# Tuning a nanobody against an EthD domain protein

The target is an EthD domain-containing protein from Actinomycetota, possibly one domain of a longer chain. Its binding site combines helices, strands and a loop, and is rich in aromatic and aliphatic residues, with some acidic ones.

Target sequence: MPAHVWTDTWKVKPGRVEDFVSLMEKFDGILTRLDVRPSYHTLVQELAGPGAGGGFNTFHHTFGYPSYEEYGKATDIFFADPEFEELFGVDALGPDAPCETVHGAIGQVVFMK

Starting nanobody: DVQLVESGGGSVQAGGSLRLSCAASGRLSRFYILAWFRQAPGKEREFVVAINPNSGRTSYADSVKGRFTISVDNAKDTVYLQMNSLKPEDTAVYYCAAIGKGFLSFGEYNYWGLGTQVTVSS

The two are predicted to dock like this:
């Protein structure tokens, strides 16, 4: 059961949802290849609600580890990976990126039933 | 908390050169991305260049390629921006910014300096 999670919200540019989903699938594959699988890894597309814009371009992304220590060990590993750097490094950060982060934080799980 | 302090700004004639420095209050190796941004009066802040201080990979905005060079001195925990062949359109406040390791982000920089003015006269 994860005790600490990374959670973020992404706004995806018009017409770029497939690119964004592909990016996140590649990220998930890197976690497997490096043997740093989180306790869970989810990508949720907003469909409806008071804050939903109707464009289906807001995504909530979460992955977690059993402890801060395990989170730190995992991030030390995948942030050093060249394939990860292609996805999230200097070459990926620009006006042509398919998305932007709206919010991101490390949190502590209060409960999971 | 991390501080980034820029210096080296000033006035120069078109075609001239300046070198900006950004001193970090901690080790550069803790950052995933170090970058320079600039903002001219009445315009939006724009990306100039970024470097991963650990891998050495860089990315430059098209408008500055071949004229600007980013570098790091890990011993001094300092990032440099060498600006050559300066044009009046390079006039802006230049900001040093960083993304820390462990934060999954596109374009949301965690740390910002206060900026240094660069003015390029015709």
């Amino acid at each position: 059961m994860p005790a600490h999670v990374w959670t973020d919200t992404w706004k995806v540019k018009p017409g770029r949802v497939e690119d964004f989903v592909s990016l996140m699938e590649k990220f998930d594959g890197i976690l497997t290849r490096l043997d740093v699988r989180p306790s869970y890894h989810t990508l949720v597309q907003e469909l409806a609600g008071p804050g939903a814009g109707g464009g289906f371009n807001t995504f909530h992304h979460t992955f977690g580890y059993p402890s801060y220590e395990e989170y730190g060990k995992a991030t030390d590993i995948f942030f050093a990976d060249p394939e990860f750097e292609e996805l999230f490094g200097v070459d990926a950060l620009g006006p042509d990126a398919p998305c932007e982060t709206v919010h991101g934080a490390i949190g502590q799980v209060v409960f999971m039933k | 908390d991390v501080q980034l302090v820029e210096s080296g700004g000033g006035s120069v004639q078109a075609g001239g050169s300046l070198r900006l420095s950004c001193a970090a209050s901690g080790r550069l190796s803790r950052f995933y991305i170090l970058a320079w941004f600039r903002q001219a009066p009445g315009k939006e802040r724009e990306f100039v260049v970024a470097i991963n201080p650990n891998s050495g990979r860089t990315s430059y905005a098209d408008s500055v390629k071949g004229r600007f060079t980013i570098s790091v001195d890990n011993a001094k925990d300092t990032v440099y921006l060498q600006m050559n062949s300066l044009k009046p359109e390079d006039t802006a406040v230049y900001y040093c910014a960083a993304i820390g390791k462990g934060f999954l982000s596109f374009g949301e920089y965690n740390y910002w300096g206060l900026g240094t003015q660069v003015t390029v006269s015709s």

Numbering is sequential along each chain, not by an antibody scheme. All structures and binding effects here come from computation, and none is an experimental result. Each design is compared with the parent sequence, meaning the best so far, which stays in place unless a design improves on it. Mutations are always in the binder.

## 1. Ile33Thr, Thr58Asn and Phe103Tyr

These mutations versus the parent sequence: weaker predicted binding. Ile33 in CDR1 rests on target Gly89, Val90 and Leu93, whereas the smaller, polar threonine only grazes that patch, a plausible cost. Asn58 stays peripheral and Tyr103 keeps target Trp6, but binder Phe106 loses its backbone pairing with target Thr101.

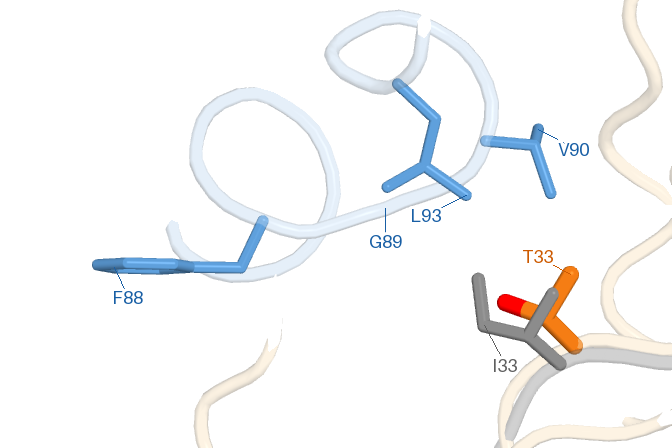
Ile33Thr near target Gly89, Val90 and Leu93, with the old side chain gray, the new one orange and target residues blue. Dashes in these pictures mark polar contacts in a single prediction; the discussion ignores those that don't recur across predictions.

## 2. Ala50Ile and Ile99Val

This pair greatly weakens predicted binding, leaving no reliable pose. Ala50 in CDR2 already touches target Val90, so a branched replacement may crowd it. Ile99 has no steady target contact, though shortening it could affect CDR3's shape.

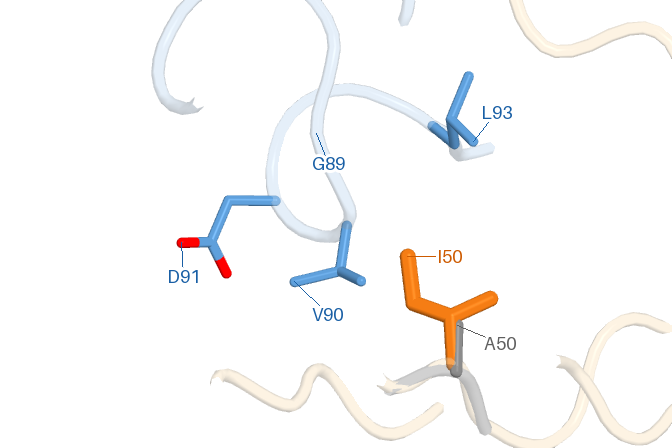
Ala50Ile, laid onto the parent's pose, near target Val90, Asp91 and Leu93.

## 3. Tyr32Met and Gly102Met

Set against the parent sequence, this design is far inferior in modelled binding and cannot be placed confidently. Tyr32 lies against target Phe79, Phe84 and Gly89, where flexible methionine may be a poor substitute for a flat ring. The second mutation adds bulk where CDR3's backbone hydrogen-bonds to target Tyr71.

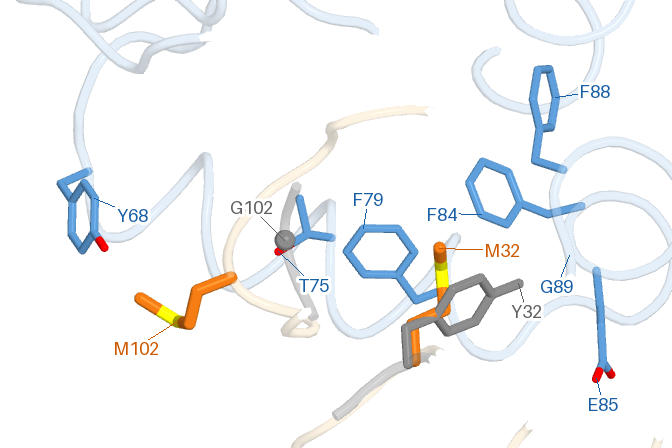
Tyr32Met and Gly102Met near target Thr75, Phe79 and Phe84.

## 4. Ile33Val and Phe106Leu

Benchmarked against the parent sequence, this design ranks about equally for predicted binding. Val33 retains only target Val90. Leu106 in CDR3 fills less of the hydrophobic pocket but keeps target Trp10, Phe88 and Ala92, plus the backbone bonds to Thr101, which may be the essentials.

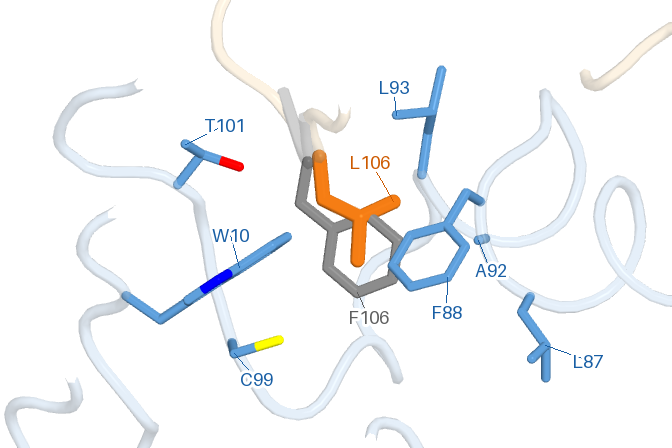
Phe106Leu among target Trp10, Phe88, Ala92 and Thr101.

## 5. Tyr32Ser, Arg57Lys and Ser105Thr

Introducing these mutations sharply decreases predicted affinity, and no dependable pose emerges. Serine removes the ring at binder position 32, a likely cost. Lysine keeps the charge of Arg57 but may not reproduce its salt bridge with target Asp91. The replaced Ser105 has only marginal contacts.

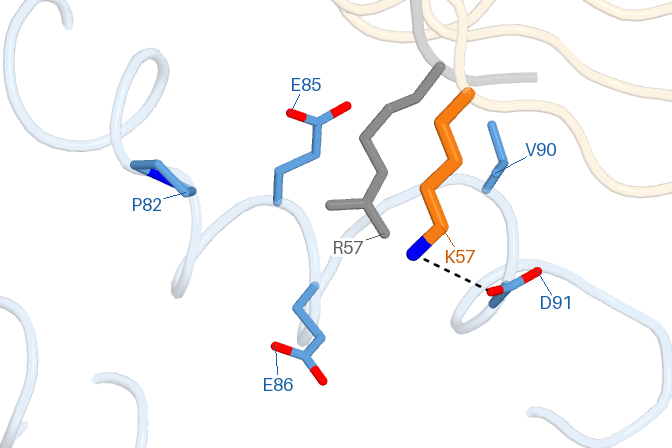
Arg57Lys near target Glu85, Glu86 and Asp91.

## 6. Leu104Ile, Phe106Tyr and Glu108Tyr

This trio versus the parent sequence: roughly equivalent predicted binding. Ile104 stays among the target's aromatics, trading Trp6 for Phe63 and Phe79. Tyr106 adds a hydrogen bond to the backbone of target Leu87, and Tyr108 lies along target Thr101 to His103. The added contacts bring no evident benefit.

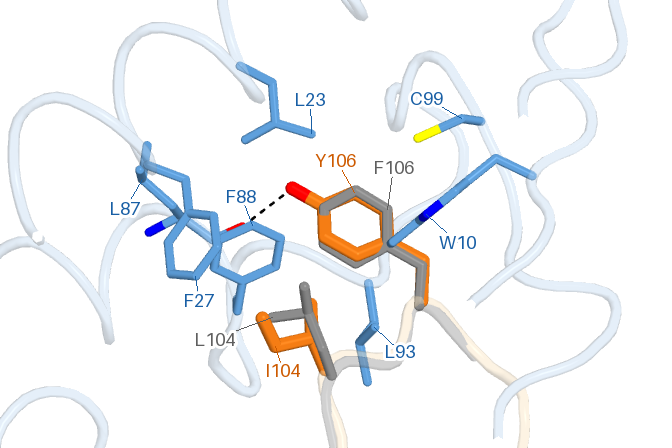
Phe106Tyr and Leu104Ile among target Trp10, Phe27, Leu87 and Phe88.

## 7. Ser55Tyr and Gly102Asp

These mutations greatly weaken modelled binding. Tyr55 gives up serine's hydrogen bond to target Glu85 for one to the Ala80 backbone, and Asp102 loses the bond to target Tyr71. The binder shifts and its Leu104 leaves target Trp6 and Trp10, suggesting that changes at the rim can unseat the core.

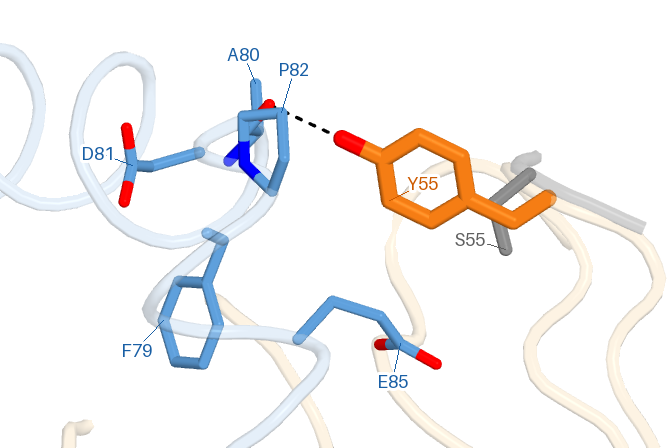
Ser55Tyr near target Ala80 and Glu85.

## 8. Tyr32Phe and Ile99Leu

Set against the parent sequence, this design shows superior predicted binding. Phe32 keeps tyrosine's contacts and adds target Glu85 and Phe88; a ring without a hydroxyl may settle better on this largely nonpolar surface. Leu99 makes no steady contact but could help indirectly. Both mutations enter the parent sequence.

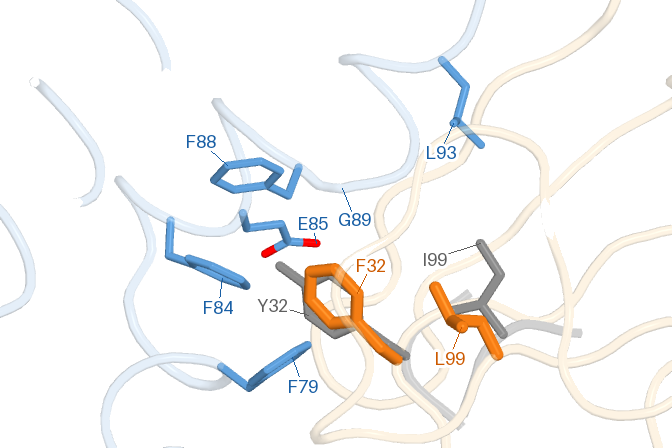
Tyr32Phe and Ile99Leu with target Phe79, Phe84, Phe88 and Leu93.

## 9. Phe32Leu, Arg57Leu and Phe103Leu

Benchmarked against the parent sequence, this design ranks far lower for predicted binding and lacks a convincing pose. It removes the ring facing target Phe79 and Phe84, the salt bridge to target Asp91, and the ring against target Trp6 and Ile106. Hydrophobicity alone seems unable to replace shape and charge.

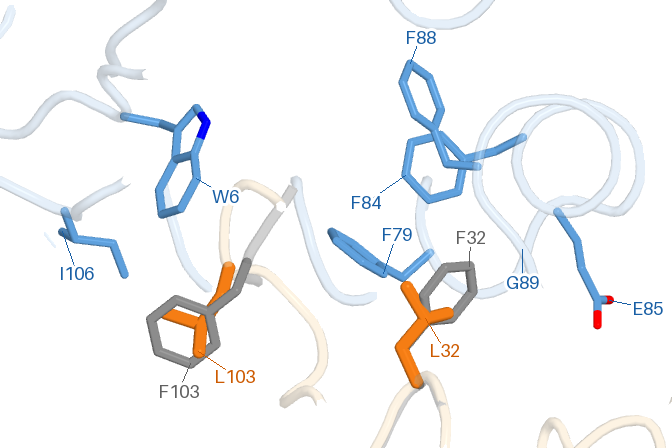
Phe103Leu and Phe32Leu, laid onto the parent's pose, near target Trp6, Phe79 and Phe84.

## 10. Ser55Asn and Ser105Phe

Introducing this pair markedly decreases predicted affinity. Asn55 still hydrogen-bonds to target Glu85. Phe105 leans on target Thr101, while its neighbor Phe106 loses target Ala92 and Ala97, and binder Glu108 approaches the like-charged target Glu100. The new bulk may distort CDR3.

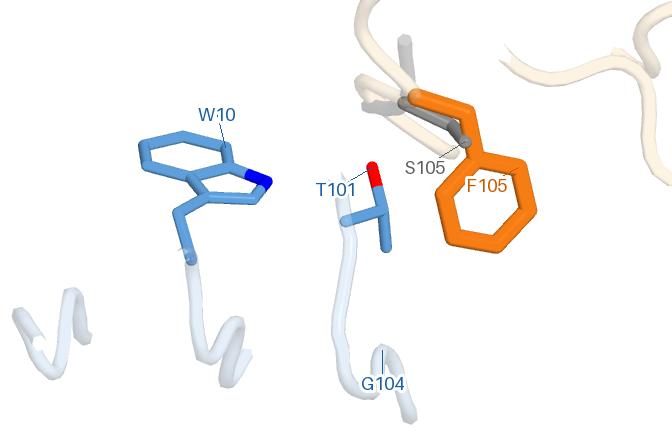
Ser105Phe near target Trp10 and Thr101.

## 11. Asn52Pro, Gly107Gln and Glu108Tyr

These mutations versus the parent sequence: much weaker predicted binding. Pro52 touches target Glu85 and Val90 but lacks asparagine's hydrogen bond to Glu85. Gln107 reaches target Leu93, while Tyr108 draws away from target Thr101. Adding a proline and removing a glycine may strain both loops.

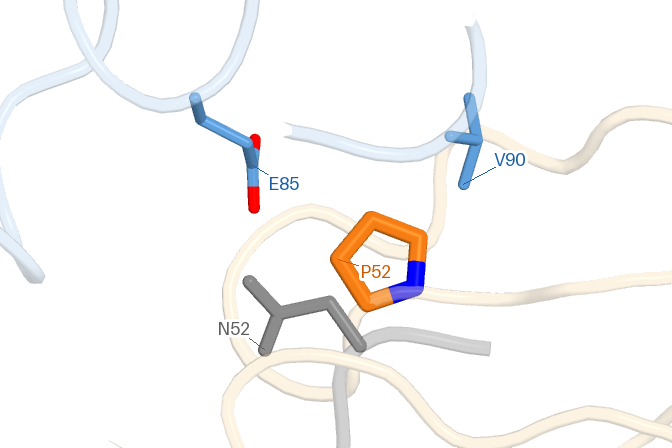
Asn52Pro beside target Glu85 and Val90.

## 12. Phe32Tyr, Asn52Tyr and Leu104Asn

This combination weakens predicted binding. Polar Asn104 abandons the cluster of target Trp6, Trp10, Phe27, Phe84 and Phe88, probably a substantial loss. The pose shifts, breaking the salt bridge from binder Arg57 to target Asp91. New hydrogen bonds from Tyr32 and Tyr52 to the target backbone do not make up the difference.

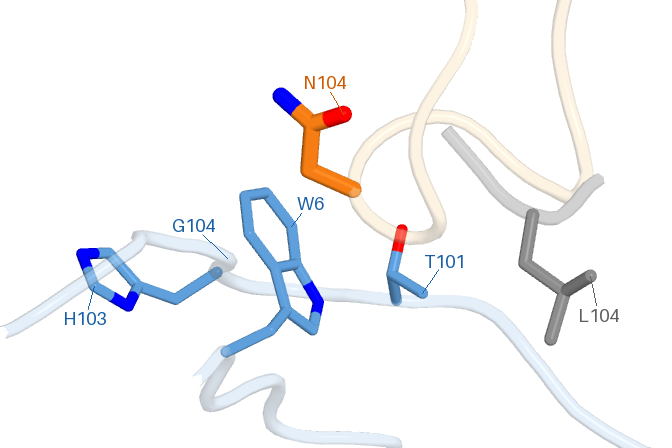
Leu104Asn, with the old binder laid onto the new pose, near target Trp6, Thr101 and Gly104.

## 13. Gly102Pro, Ser105Thr and Gly107Ala

Set against the parent sequence, this design is inferior in computed binding. Pro102 touches target Tyr71 and Thr75 but forfeits the backbone hydrogen bond. Thr105 gains a bond to target Thr101, and Ala107 remains marginal. Binder Leu104 loses target Trp10 and binder Phe106 loses its backbone pairing, perhaps because the loop is stiffer.

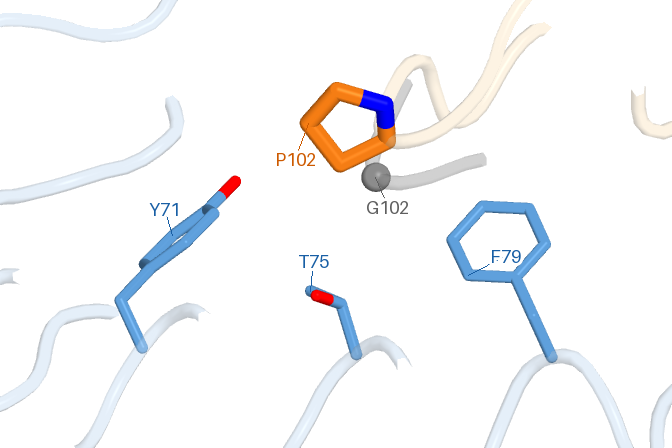
Gly102Pro near target Tyr71, Thr75 and Phe79.

## 14. Gly102Glu and Phe106Val

Benchmarked against the parent sequence, this design ranks about level for predicted binding. Glu102 preserves the backbone bond to target Tyr71 and reaches target Ile106, so glycine is not obligatory. Val106 touches only target Trp10 in the pocket but keeps its backbone bonds to target Thr101, which binder Ser105 now also engages. These gains may offset the lost packing.

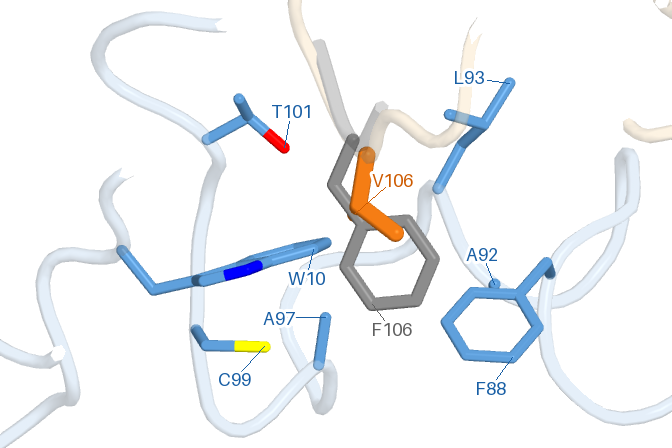
Phe106Val near target Trp10, Phe88 and Thr101.

## 15. Pro53Gly, Phe103Tyr and Phe106Leu

Introducing these mutations increases predicted affinity. Gly53 makes no steady contact, but its flexibility may let CDR2 resettle: binder Asn52 switches its hydrogen bond from target Glu85 to the Val90 backbone, and binder Asn54 bonds to the target Phe79 backbone. Tyr103 keeps phenylalanine's contacts, while Leu106 fills less of the pocket and loses the backbone pairing. Credit cannot be assigned singly, and all three mutations carry forward.

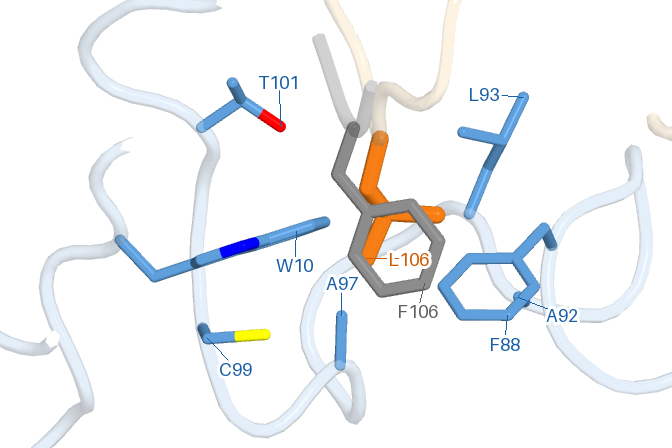
Phe106Leu among target Trp10, Phe88, Ala92 and Leu93.

## 16. Ile33Val, Ser59Met and Leu106Phe

This trio versus the parent sequence: stronger predicted binding. Val33 picks up target Leu93. Met59 extends serine's contact with target Val90 to Asp91 and Gly94, and binder framework residue Phe47 meets target Gly94 and Pro95. Phe106 reaches deeper, to target Phe20 and Leu23, and restores the pairing with target Thr101. The broader packing probably helps, and this becomes the parent sequence.

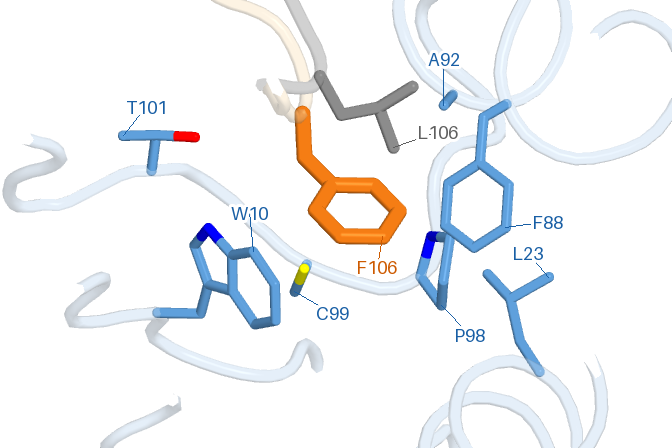
Leu106Phe among target Trp10, Leu23, Phe88 and Cys99.

## 17. Asn52Met, Gly102Trp and Phe106Lys

These mutations greatly weaken predicted binding, and no trustworthy pose remains. Lys106 would bury a charge in the hydrophobic pocket, a likely penalty. Met52 cannot make asparagine's hydrogen bond to target Val90, and Trp102 may crowd target Tyr71.

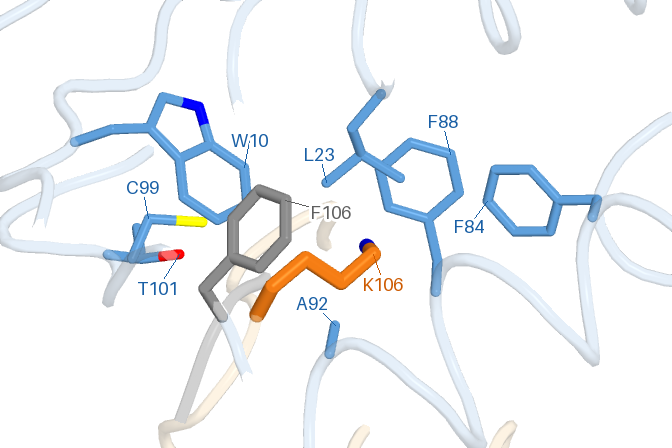
Phe106Lys among target Trp10, Leu23 and Phe88.

## The resulting nanobody

Design 16 is the best overall, with a confidently modelled interface and far better predicted binding than the start. It carries Tyr32Phe, Ile33Val, Pro53Gly, Ser59Met, Ile99Leu and Phe103Tyr.

Final sequence: DVQLVESGGGSVQAGGSLRLSCAASGRLSRFFVLAWFRQAPGKEREFVVAINGNSGRTMYADSVKGRFTISVDNAKDTVYLQMNSLKPEDTAVYYCAALGKGYLSFGEYNYWGLGTQVTVSS

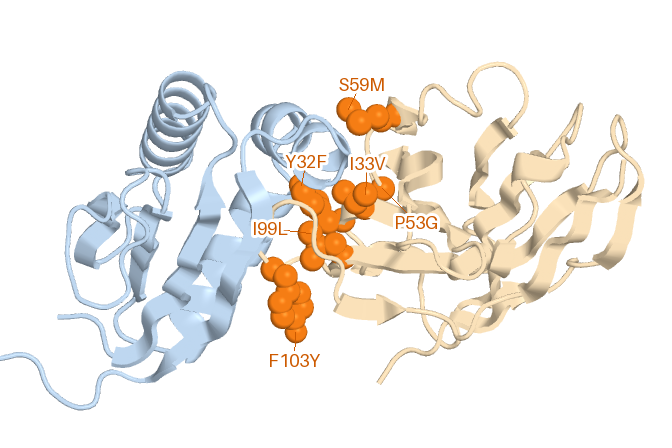
The whole final complex, with the target pale blue, the binder pale orange and side chains that differ from the start as orange spheres.

## What this target wants

The predictions favor a hydrophobic CDR3 anchor around target Trp10 and Phe88. Binder position 104 suits leucine or isoleucine. Position 106 accepts aromatic or aliphatic residues, with phenylalanine in the best design, and its backbone bonds to target Thr101. An aromatic ring at binder position 103 covers target Trp6, and the backbone at 102 bonds to target Tyr71.

Outside CDR3, the models favor phenylalanine at binder position 32 against target Phe79 and Phe84, and nonpolar residues at 33, 50 and 59 along target Gly89 to Gly94. Small polar residues at binder positions 52 and 55 and arginine at 57 complement the stretch from target Glu85 to Asp91, and glycine at 53 may help them settle.

Because mutations arrive in groups, the warnings are inferences. The predictions argue against losing the ring at binder position 32, a polar residue at 104, a charge at 106, bulk at 50, 55 or 105, and proline at 52 or 102.